# Reading a Phosphatase Surface Through a Small Binder

The binder in these problems covers a patch of its target that is part greasy and part charged. The target is a sugar-phosphatase from Sediminitomix flava, and the binder is a 64-residue minibinder. Structures and outcomes alike are computed, not measured: the effect of each sequence change is inferred from how a structure prediction model judges the interface.

Target sequence: MDGLLIDSEPHWRTALVNVFRGLGIEMTRDMAKQTMGLRTADVVAYWYNIYKWEGPSVEEVCDRILEEVDRLVWAEGKIMPGVNELVKWVKANNLKLGLASSSPMSLIKSFVKKIGIENELEALRSGSEEAYGKPHPVVYIETAKELGLKPEECLAFEDSFTGLLAAKAARMKAVAVPEEADRKDPRFCIADVQLASLLDFNDEVFEKIIS

Starting binder sequence: MYRIVASDGVLSFLEDKEFKTFEEAKEYAKKNYPNYFVVLIFNPDKGGSSVRPYSYVEWEEERE

Computed backbone of the complex, before any changes:
């Protein structure tokens, strides 16, 4: 969802930086990127274990981040290139469409409305409701189950390495669509295909994946 | 050649060593990544999709 379907990743980084500045913590963009693809509670817990700030709880800090990101994305969020084309391709091929996100369900529902795909999704899973977040595969396993499919029958799309690892650990085939800055990260070699954009996904790419 | 990716739940590492067989990679992963959250064994020469992942679920079962 974030960074794949909607241009929300810069707003997540801004929210992290702003909220942590309020705690007296100078967070860099590189520090914020380390936890990309993780659920918010795991991100805040990770930094809490390092900084051990006083005052607001991990939960309160999570709530502040979620409120800030929702505000920023509603004001400035844009649908990523190729989203509408991919949804049309999925429908034309009689495939099921699901969403497995690290975000809380309330944010997922807000963003899928803004994207305009709410009615296209047959499964919707929040990693925040699972026992473990990405890179644990459970959110993808449960999404496949909700679609009535085995994970091996699914193709995942991911922009983050953490999410890509979760999909591959679930035994899915996976397309990586990393940010430009991450395209040379050698860890993306675990993907079945790496694309620069969802616009580059087509029948030829699909046939290579399933062959 | 088979390769290993391991994650502690936040940070992820691509192992520098390569292995001729899945079983060699698996034995190395058990010895060197016993407490990692997710361990994936894959073969990039097979397009990633042909690799059997040594996933979190399989890893936990074998550790008992």
């Amino acid at each position: 969802m974030d960074g794949l379907l909607i241009d929300s990743e810069p707003h997540w980084r801004t929210a992290l930086v702003n909220v942590f500045r309020g705690l007296g913590i100078e967070m860099t963009r590189d520090m914020a990127k380390q936890t990309m693809g993780l659920r918010t509670a795991d991100v805040v817990a990770y930094w809490y274990n390092i900084y051990k700030w006083e005052g607001p709880s991990v939960e309160e800090v999570c709530d502040r981040i979620l409120e800030e990101v929702d505000r920023l994305v509603w004001a400035e969020g844009k649908i990523m290139p190729g989203v509408n084309e991919l949804v049309k391709w999925v429908k034309a091929n009689n495939l099921k469409l699901g969403l497995a996100s690290s975000s809380p369900m309330s944010l997922i529902k807000s963003f899928v409305k803004k994207i305009g795909i709410e009615n296209e999704l047959e499964a919707l899973r929040s990693g925040s409701e699972e026992a473990y977040g990405k890179p644990h595969p459970v959110v993808y396993i449960e999404t496949a189950k909700e679609l009535g499919l085995k994970p091996e029958e699914c193709l995942a799309f991911e922009d983050s390495f953490t999410g890509l690892l979760a999909a591959k650990a679930a035994r899915m085939k996976a397309v990586a669509v990393p940010e430009e800055a991450d395209r040379k990260d050698p860890r993306f070699c675990i993907a079945d295909v790496q694309l620069a954009s969802l616009l580059d996904f087509n029948d030829e790419v699909f046939e290579k994946i399933i062959s | 050649m088979y390769r290993i990716v391991a994650s502690d739940g936040v940070l992820s590492f691509l192992e520098d060593k390569e292995f001729k067989t899945f079983e060699e990679a698996k034995e190395y992963a058990k010895k060197n990544y016993p407490n990692y959250f997710v361990v994936l064994i894959f073969n990039p020469d097979k397009g990633g999709s042909s690799v059997r992942p040594y996933s979190y679920v399989e890893w936990e079962e074998e550790r008992e």

On the target, F161, L165, C189 and I190 offer greasy surface, with the positive charges of K168, R171 and R187 close by. The loop from Y132 to P137 adds rings and prolines, L38 and Y46 form a further greasy spot, and E152 supplies a negative charge. The starting binder meets this surface largely through its strands. Each mutant below is compared with the working design, which at first is this starting sequence.

## The tail loop and the first strand

Following S55→G, in the binder's loop after its last strand, how does the mutant compare with the working design in predicted binding to the target?

Result: It is predicted to bind worse, so S55 stays. Neither serine nor glycine holds a steady contact with the target, and the neighboring binder residue Y56 even gains one with target P137. The contacts therefore don't explain the loss. Glycine's extra flexibility may loosen the loop, but that is only an inference.

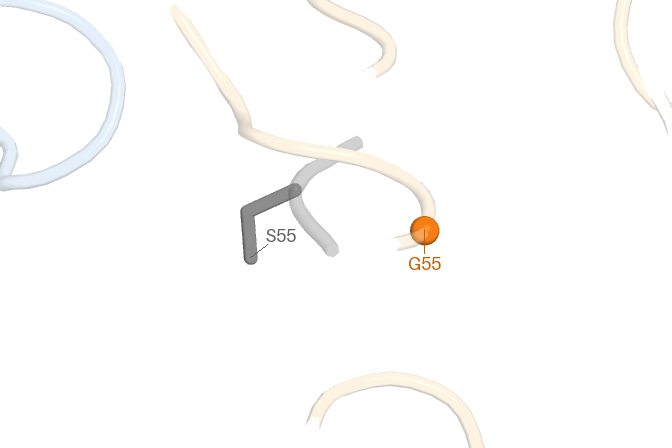
Close-up of S55→G, with the old side chain gray and the new one orange; target residues are blue in these views, but none is close enough to be drawn here. Dashes in these pictures mark polar contacts in a single prediction; a bond that most other predictions lack is treated as absent in the text.

Tell me what V5→K, on the binder's first strand, does to the modelled affinity for the target.

Result: It lowers it by a large margin, and V5 is kept. Valine packs against target F161 and L165. With lysine, the model no longer settles on a reliable placement. A likely reason is that a charged side chain is poorly suited to a greasy patch.

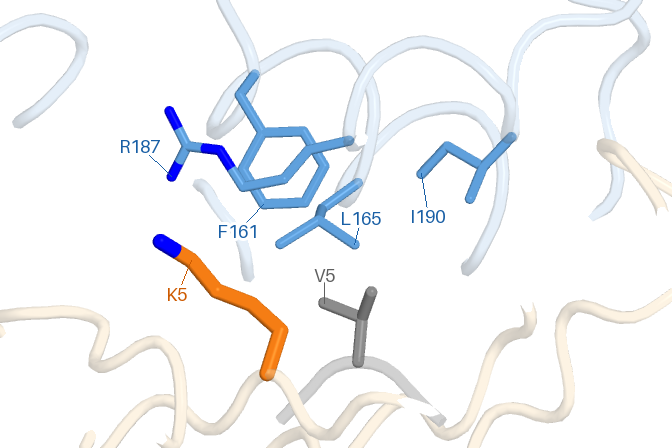
Close-up of V5→K, with target residues F161, L165, R187 and I190.

Could you say whether, after E58→R in the tail loop, the binder is expected to attach to the target better than before?

Result: No, about as before, and the working design keeps E58. Neither side chain steadily touches the target, which probably explains why reversing the charge matters so little. Elsewhere, binder V51 gains target I190 and Y56 gains P137, while L14 loses R187.

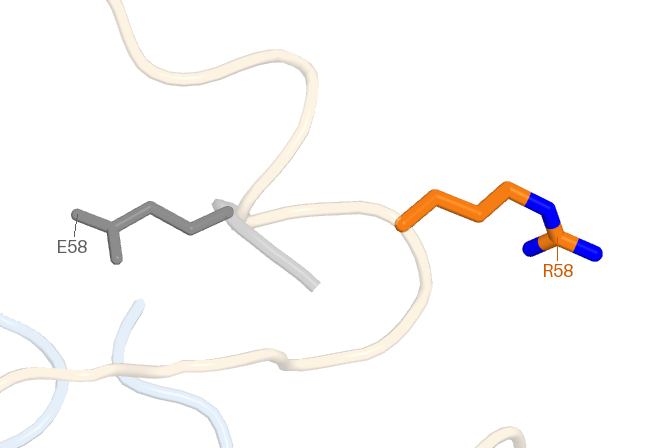
Close-up of E58→R, where no target residue is close enough to be drawn.

## The V10 loop and the strands beside it

Which direction does the predicted affinity move with V10→I + L14→A, one substitution in a loop and the other on the second strand?

Result: Downward, so neither substitution is carried forward. I10 keeps valine's contacts with target L38 and Y46. A14 still touches R187 but loses P186, as might be expected of a much smaller side chain. That loss may be the cause, though the pair doesn't separate the two effects.

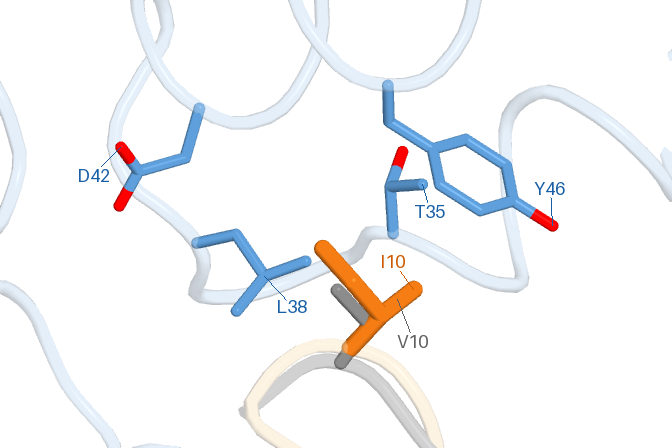
Close-up of V10→I, with target residues T35, L38, D42 and Y46.

Following S7→V + Y56→M, on the first strand and in the tail loop, how does the mutant compare with the working design in modelled binding?

Result: It is predicted to bind far worse, and both original residues stay. S7 only grazes target P135 and L165, and Y56 has no steady contact. In the mutant neither new side chain can be placed with confidence, so there are no contacts to explain the drop or to divide the blame.

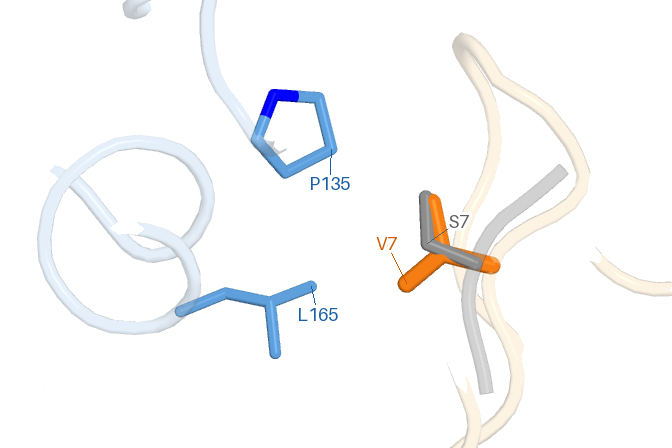
Close-up of S7→V, with target residues P135 and L165.

Tell me what F42→G + E58→H, on the third strand and in the tail loop, does to the predicted affinity.

Result: It lowers it, and the working design is unchanged. F42 packs on target C189 and I190, while G42 reaches neither. Binder V5 and P44 pick up I190 and C189 respectively, but V5 loses L165 and F37 loses Y132. Losing the aromatic ring is a plausible cause. H58, like E58, makes no steady contact, but its share is untested.

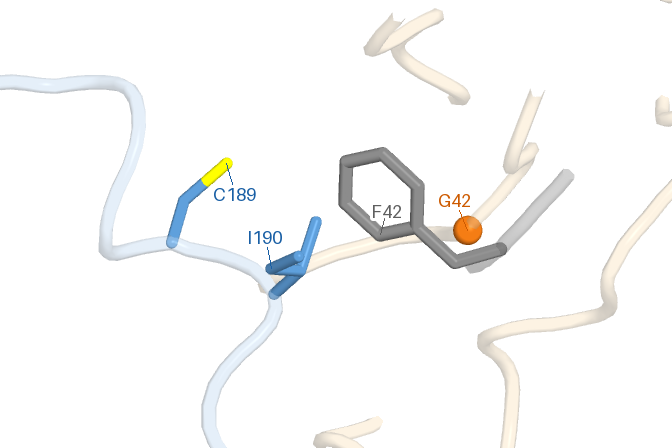
Close-up of F42→G, with target residues C189 and I190.

Could you say whether, after V10→I + G48→V, in the loop and on the fourth strand, the binder is expected to attach better than before?

Result: Yes, it is predicted to attach better, and both substitutions join the working design. I10 again keeps target L38 and Y46. Glycine at 48 only brushes the target, whereas V48 packs on K168. Binder V51, P53 and Y54 gain A169, P137 and Y132, though P53 gives up R171. Added greasy surface may help, but the pair doesn't show which substitution matters.

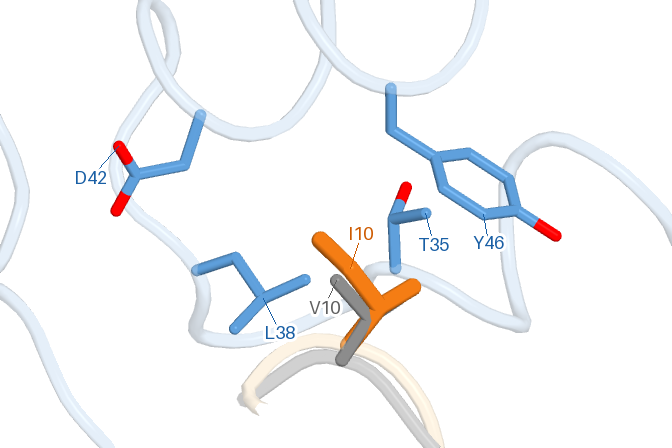
Close-up of V10→I, with target residues T35, L38, D42 and Y46.

## The middle strands and their flanks

Which direction does the modelled affinity move with L40→W + V48→D, on the third and fourth strands?

Result: Sharply downward, so L40 and V48 stay. L40 packs on target L165, K168 and I190, and V48 on K168. Neither replacement is placed reliably. Tryptophan may be too bulky for the space leucine fills, but the double mutant cannot separate that from the effect of D48.

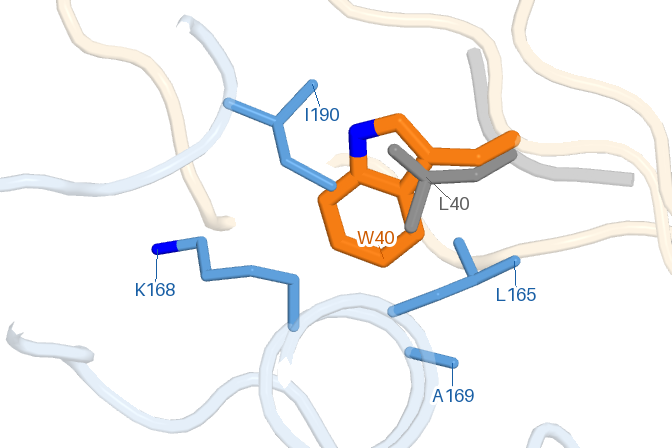
Close-up of L40→W, with target residues L165, K168, A169 and I190.

Following L40→V alone, how does the mutant compare with the working design in predicted binding?

Result: It is expected to bind comparably, and leucine is retained. V40 still packs on target L165 and I190, exchanging K168 for A169. Both side chains are greasy and of moderate size, which probably makes them interchangeable here.

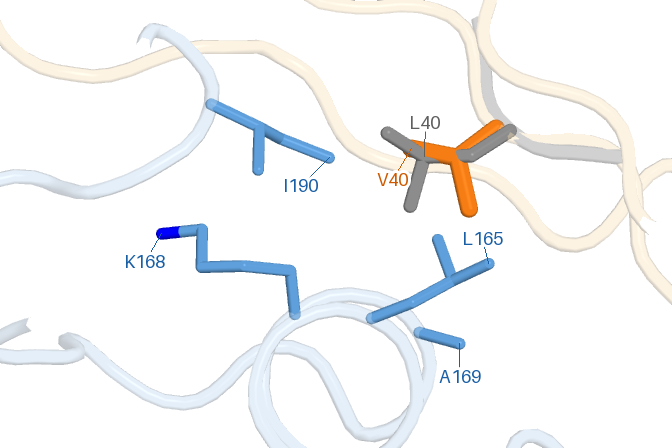
Close-up of L40→V, with target residues L165, K168, A169 and I190.

Tell me what F37→M, also on the third strand, does to the modelled affinity.

Result: It leaves it about unchanged, and F37 stays. Phenylalanine packs on target Y132, P135 and H136, and methionine keeps the last two. Binder Y56 gains H136, while V51, P53 and Y54 lose A169, P137 and Y132. Methionine's greasy side chain seems able to stand in for the ring.

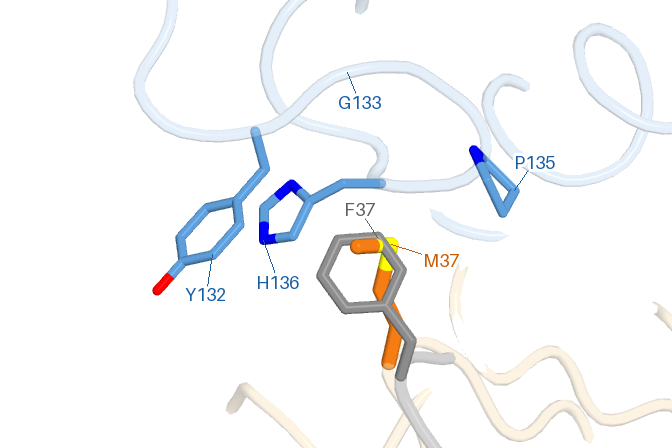
Close-up of F37→M, with target residues Y132, G133, P135 and H136.

Could you say whether, after S12→V + R63→E, on the second strand and near the binder's end, attachment is predicted to improve?

Result: No, it is predicted to be far weaker, and neither substitution is kept. V12 retains the contact with target F161 and the backbone hydrogen bond to R187, and adds L165. R63 forms a salt bridge with target E152, which E63 cannot do because its charge is also negative. That reversal is the likelier cause, though the two are not tested apart. Binder V51 and Y54 also lose their contacts with A169 and Y132.

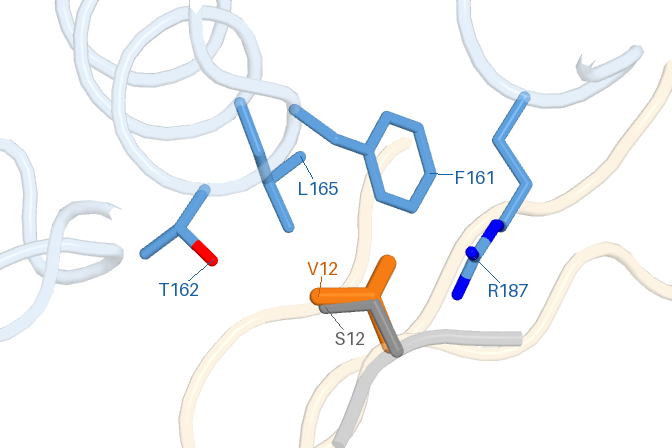
Close-up of S12→V, with target residues F161, T162, L165 and R187.

Which direction does the predicted affinity move with L40→Q?

Result: Sharply downward, so L40 remains. Glutamine keeps only L165 of leucine's three target contacts, and binder L14 loses C189. Since this substitution stands alone, the drop belongs to it. A polar side chain probably pays a price for being set against greasy surface.

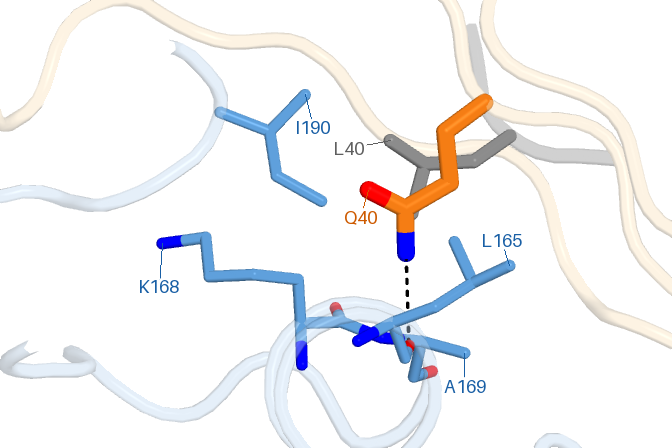
Close-up of L40→Q, with target residues L165, K168, A169 and I190.

Following F37→W + E61→V, on the third strand and in the tail loop, how does the mutant compare with the working design in modelled binding?

Result: It is predicted to bind far worse, and both original residues stay. W37 still packs on target Y132 and H136 but loses P135. V61 gives up E61's slight contact with R171, and binder E60 loses its salt bridge to that same arginine. V51 and Y54 also lose contacts. Tryptophan's extra bulk may disturb the fit, but the pair leaves the cause open.

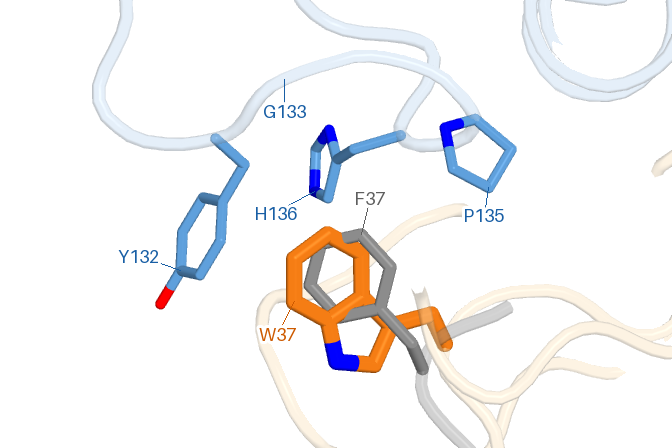
Close-up of F37→W, with target residues Y132, G133, P135 and H136.

## Back to the first strand and the tail

Tell me what S7→R does to the predicted affinity for the target.

Result: It lowers it greatly, and S7 stays. R7 actually gains contacts, packing on target P135 and L165 and hydrogen bonding to T162, but it also sits near the like charge of R187. Binder L14, Y54 and E60 lose R187, Y132 and R171. Arginine, like the valine tried here earlier, is larger than serine, so limited room is one possible reading.

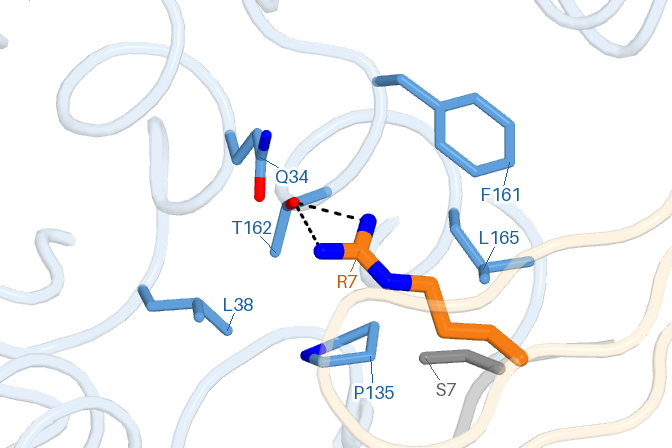
Close-up of S7→R, with target residues Q34, L38, P135, F161, T162 and L165.

Could you say whether, after E60→P in the tail loop, the binder is expected to attach better than before?

Result: No, less well, so E60 is kept. Glutamate forms a salt bridge with target R171. Proline packs on H136 instead, but it has no charge to offer the arginine, which probably accounts for the loss. Binder P53 and W59 gain R171 and A169, while V51, P53 and Y54 lose A169, P137 and Y132.

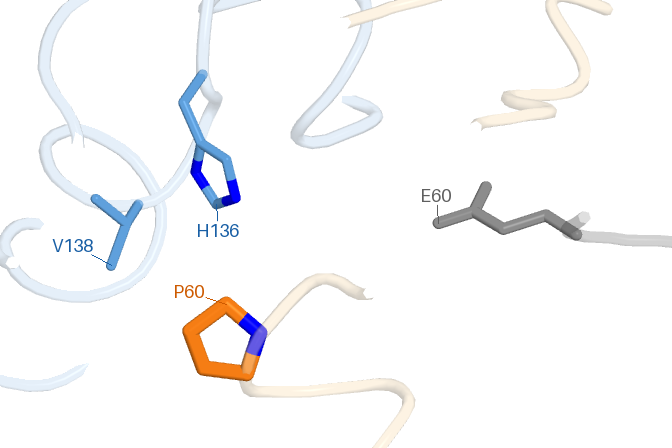
Close-up of E60→P, with target residues H136 and V138.

Which direction does the modelled affinity move with E61→P, one position along?

Result: Downward, and E61 stays. Glutamate only grazes target R171, and proline makes no steady contact. Binder L14, V51 and P53 also lose C189, A169 and P137. Removing a negative charge near the arginine may contribute.

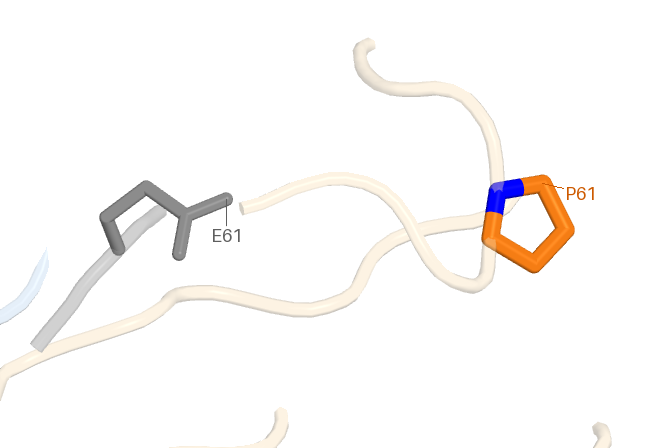
Close-up of E61→P, where no target residue is close enough to be drawn.

Following Y54→K, where the fourth strand runs into the loop, how does the mutant compare with the working design in predicted binding?

Result: It is predicted to bind better, and K54 joins the working design. Tyrosine packs on target Y132, while lysine makes no steady contact at all. The contacts don't explain this gain.

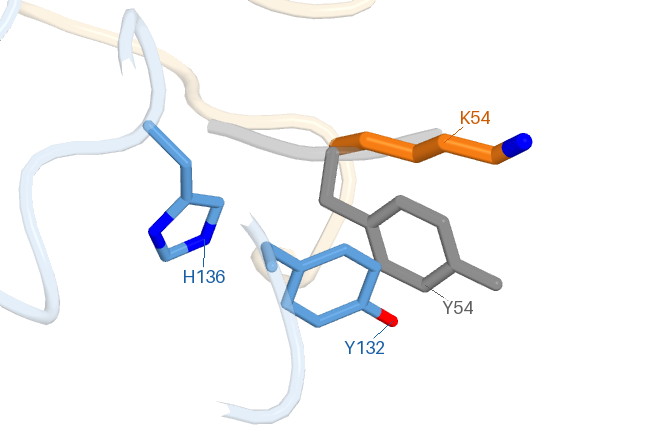
Close-up of Y54→K, with target residues Y132 and H136.

Tell me what L40→V does to the modelled affinity now that K54 is in place.

Result: It leaves it about unchanged, and L40 stays. V40 again packs on target L165, A169 and I190, while leucine here touches L165 and K168. Binder S49 gains a backbone hydrogen bond to R171 and K54 gains Y132, but V38 loses L165 and S55 loses its hydrogen bond to H136. As before, two similar greasy side chains appear to serve equally well.

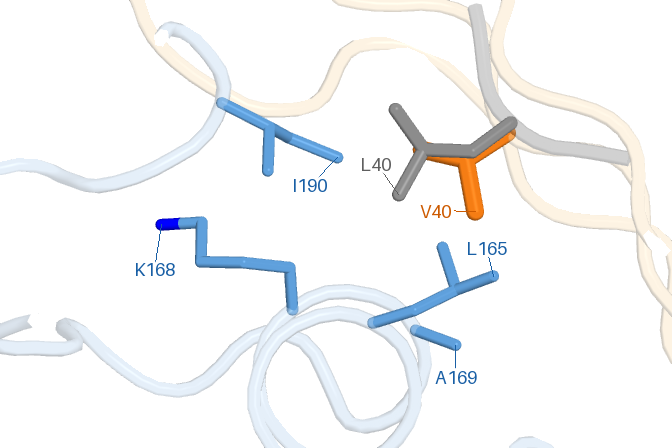
Close-up of L40→V, with target residues L165, K168, A169 and I190.

## The finished design

The best design is the starting sequence with V10→I, G48→V and Y54→K. It is predicted to bind far better than the start, with a confidently modelled interface.

Final binder sequence: MYRIVASDGILSFLEDKEFKTFEEAKEYAKKNYPNYFVVLIFNPDKGVSSVRPKSYVEWEEERE

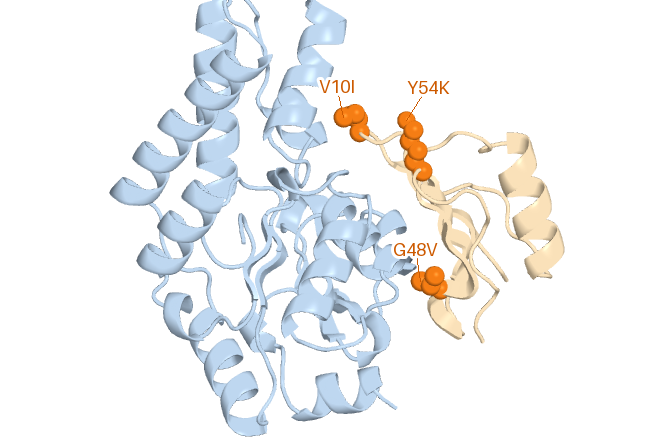
The whole final complex, with the target pale blue, the binder pale orange, and the side chains that differ from the start shown as orange spheres.

## What this target wants from a binder

The predictions favor a greasy core on the binder's strands. Position 5 wants a side chain like valine against target F161 and L165, and lysine there is costly. Position 40 accepts leucine or valine but not glutamine; tryptophan fails too, though only alongside V48→D. Position 37 takes phenylalanine or methionine, while tryptophan is doubtful, having been tried only with E61→V. F42 and L14 look worth keeping for their contacts with C189, I190 and P186, but their losses were seen only in pairs.

Around this core, charge should complement the target. E60 suits R171, and E61 is also best left alone. R63 pairs with E152, and reversing its charge is a probable, unisolated fault. Position 7 is best left as a small serine.

Isoleucine at 10 and valine at 48 are favored together, with their separate shares unknown. Lysine at 54 is favored for reasons the contacts don't reveal, and S55 is better kept than replaced by glycine. Above all, the predictions advise against polar or charged side chains in the greasy core, and against giving up the negative charge that faces R171.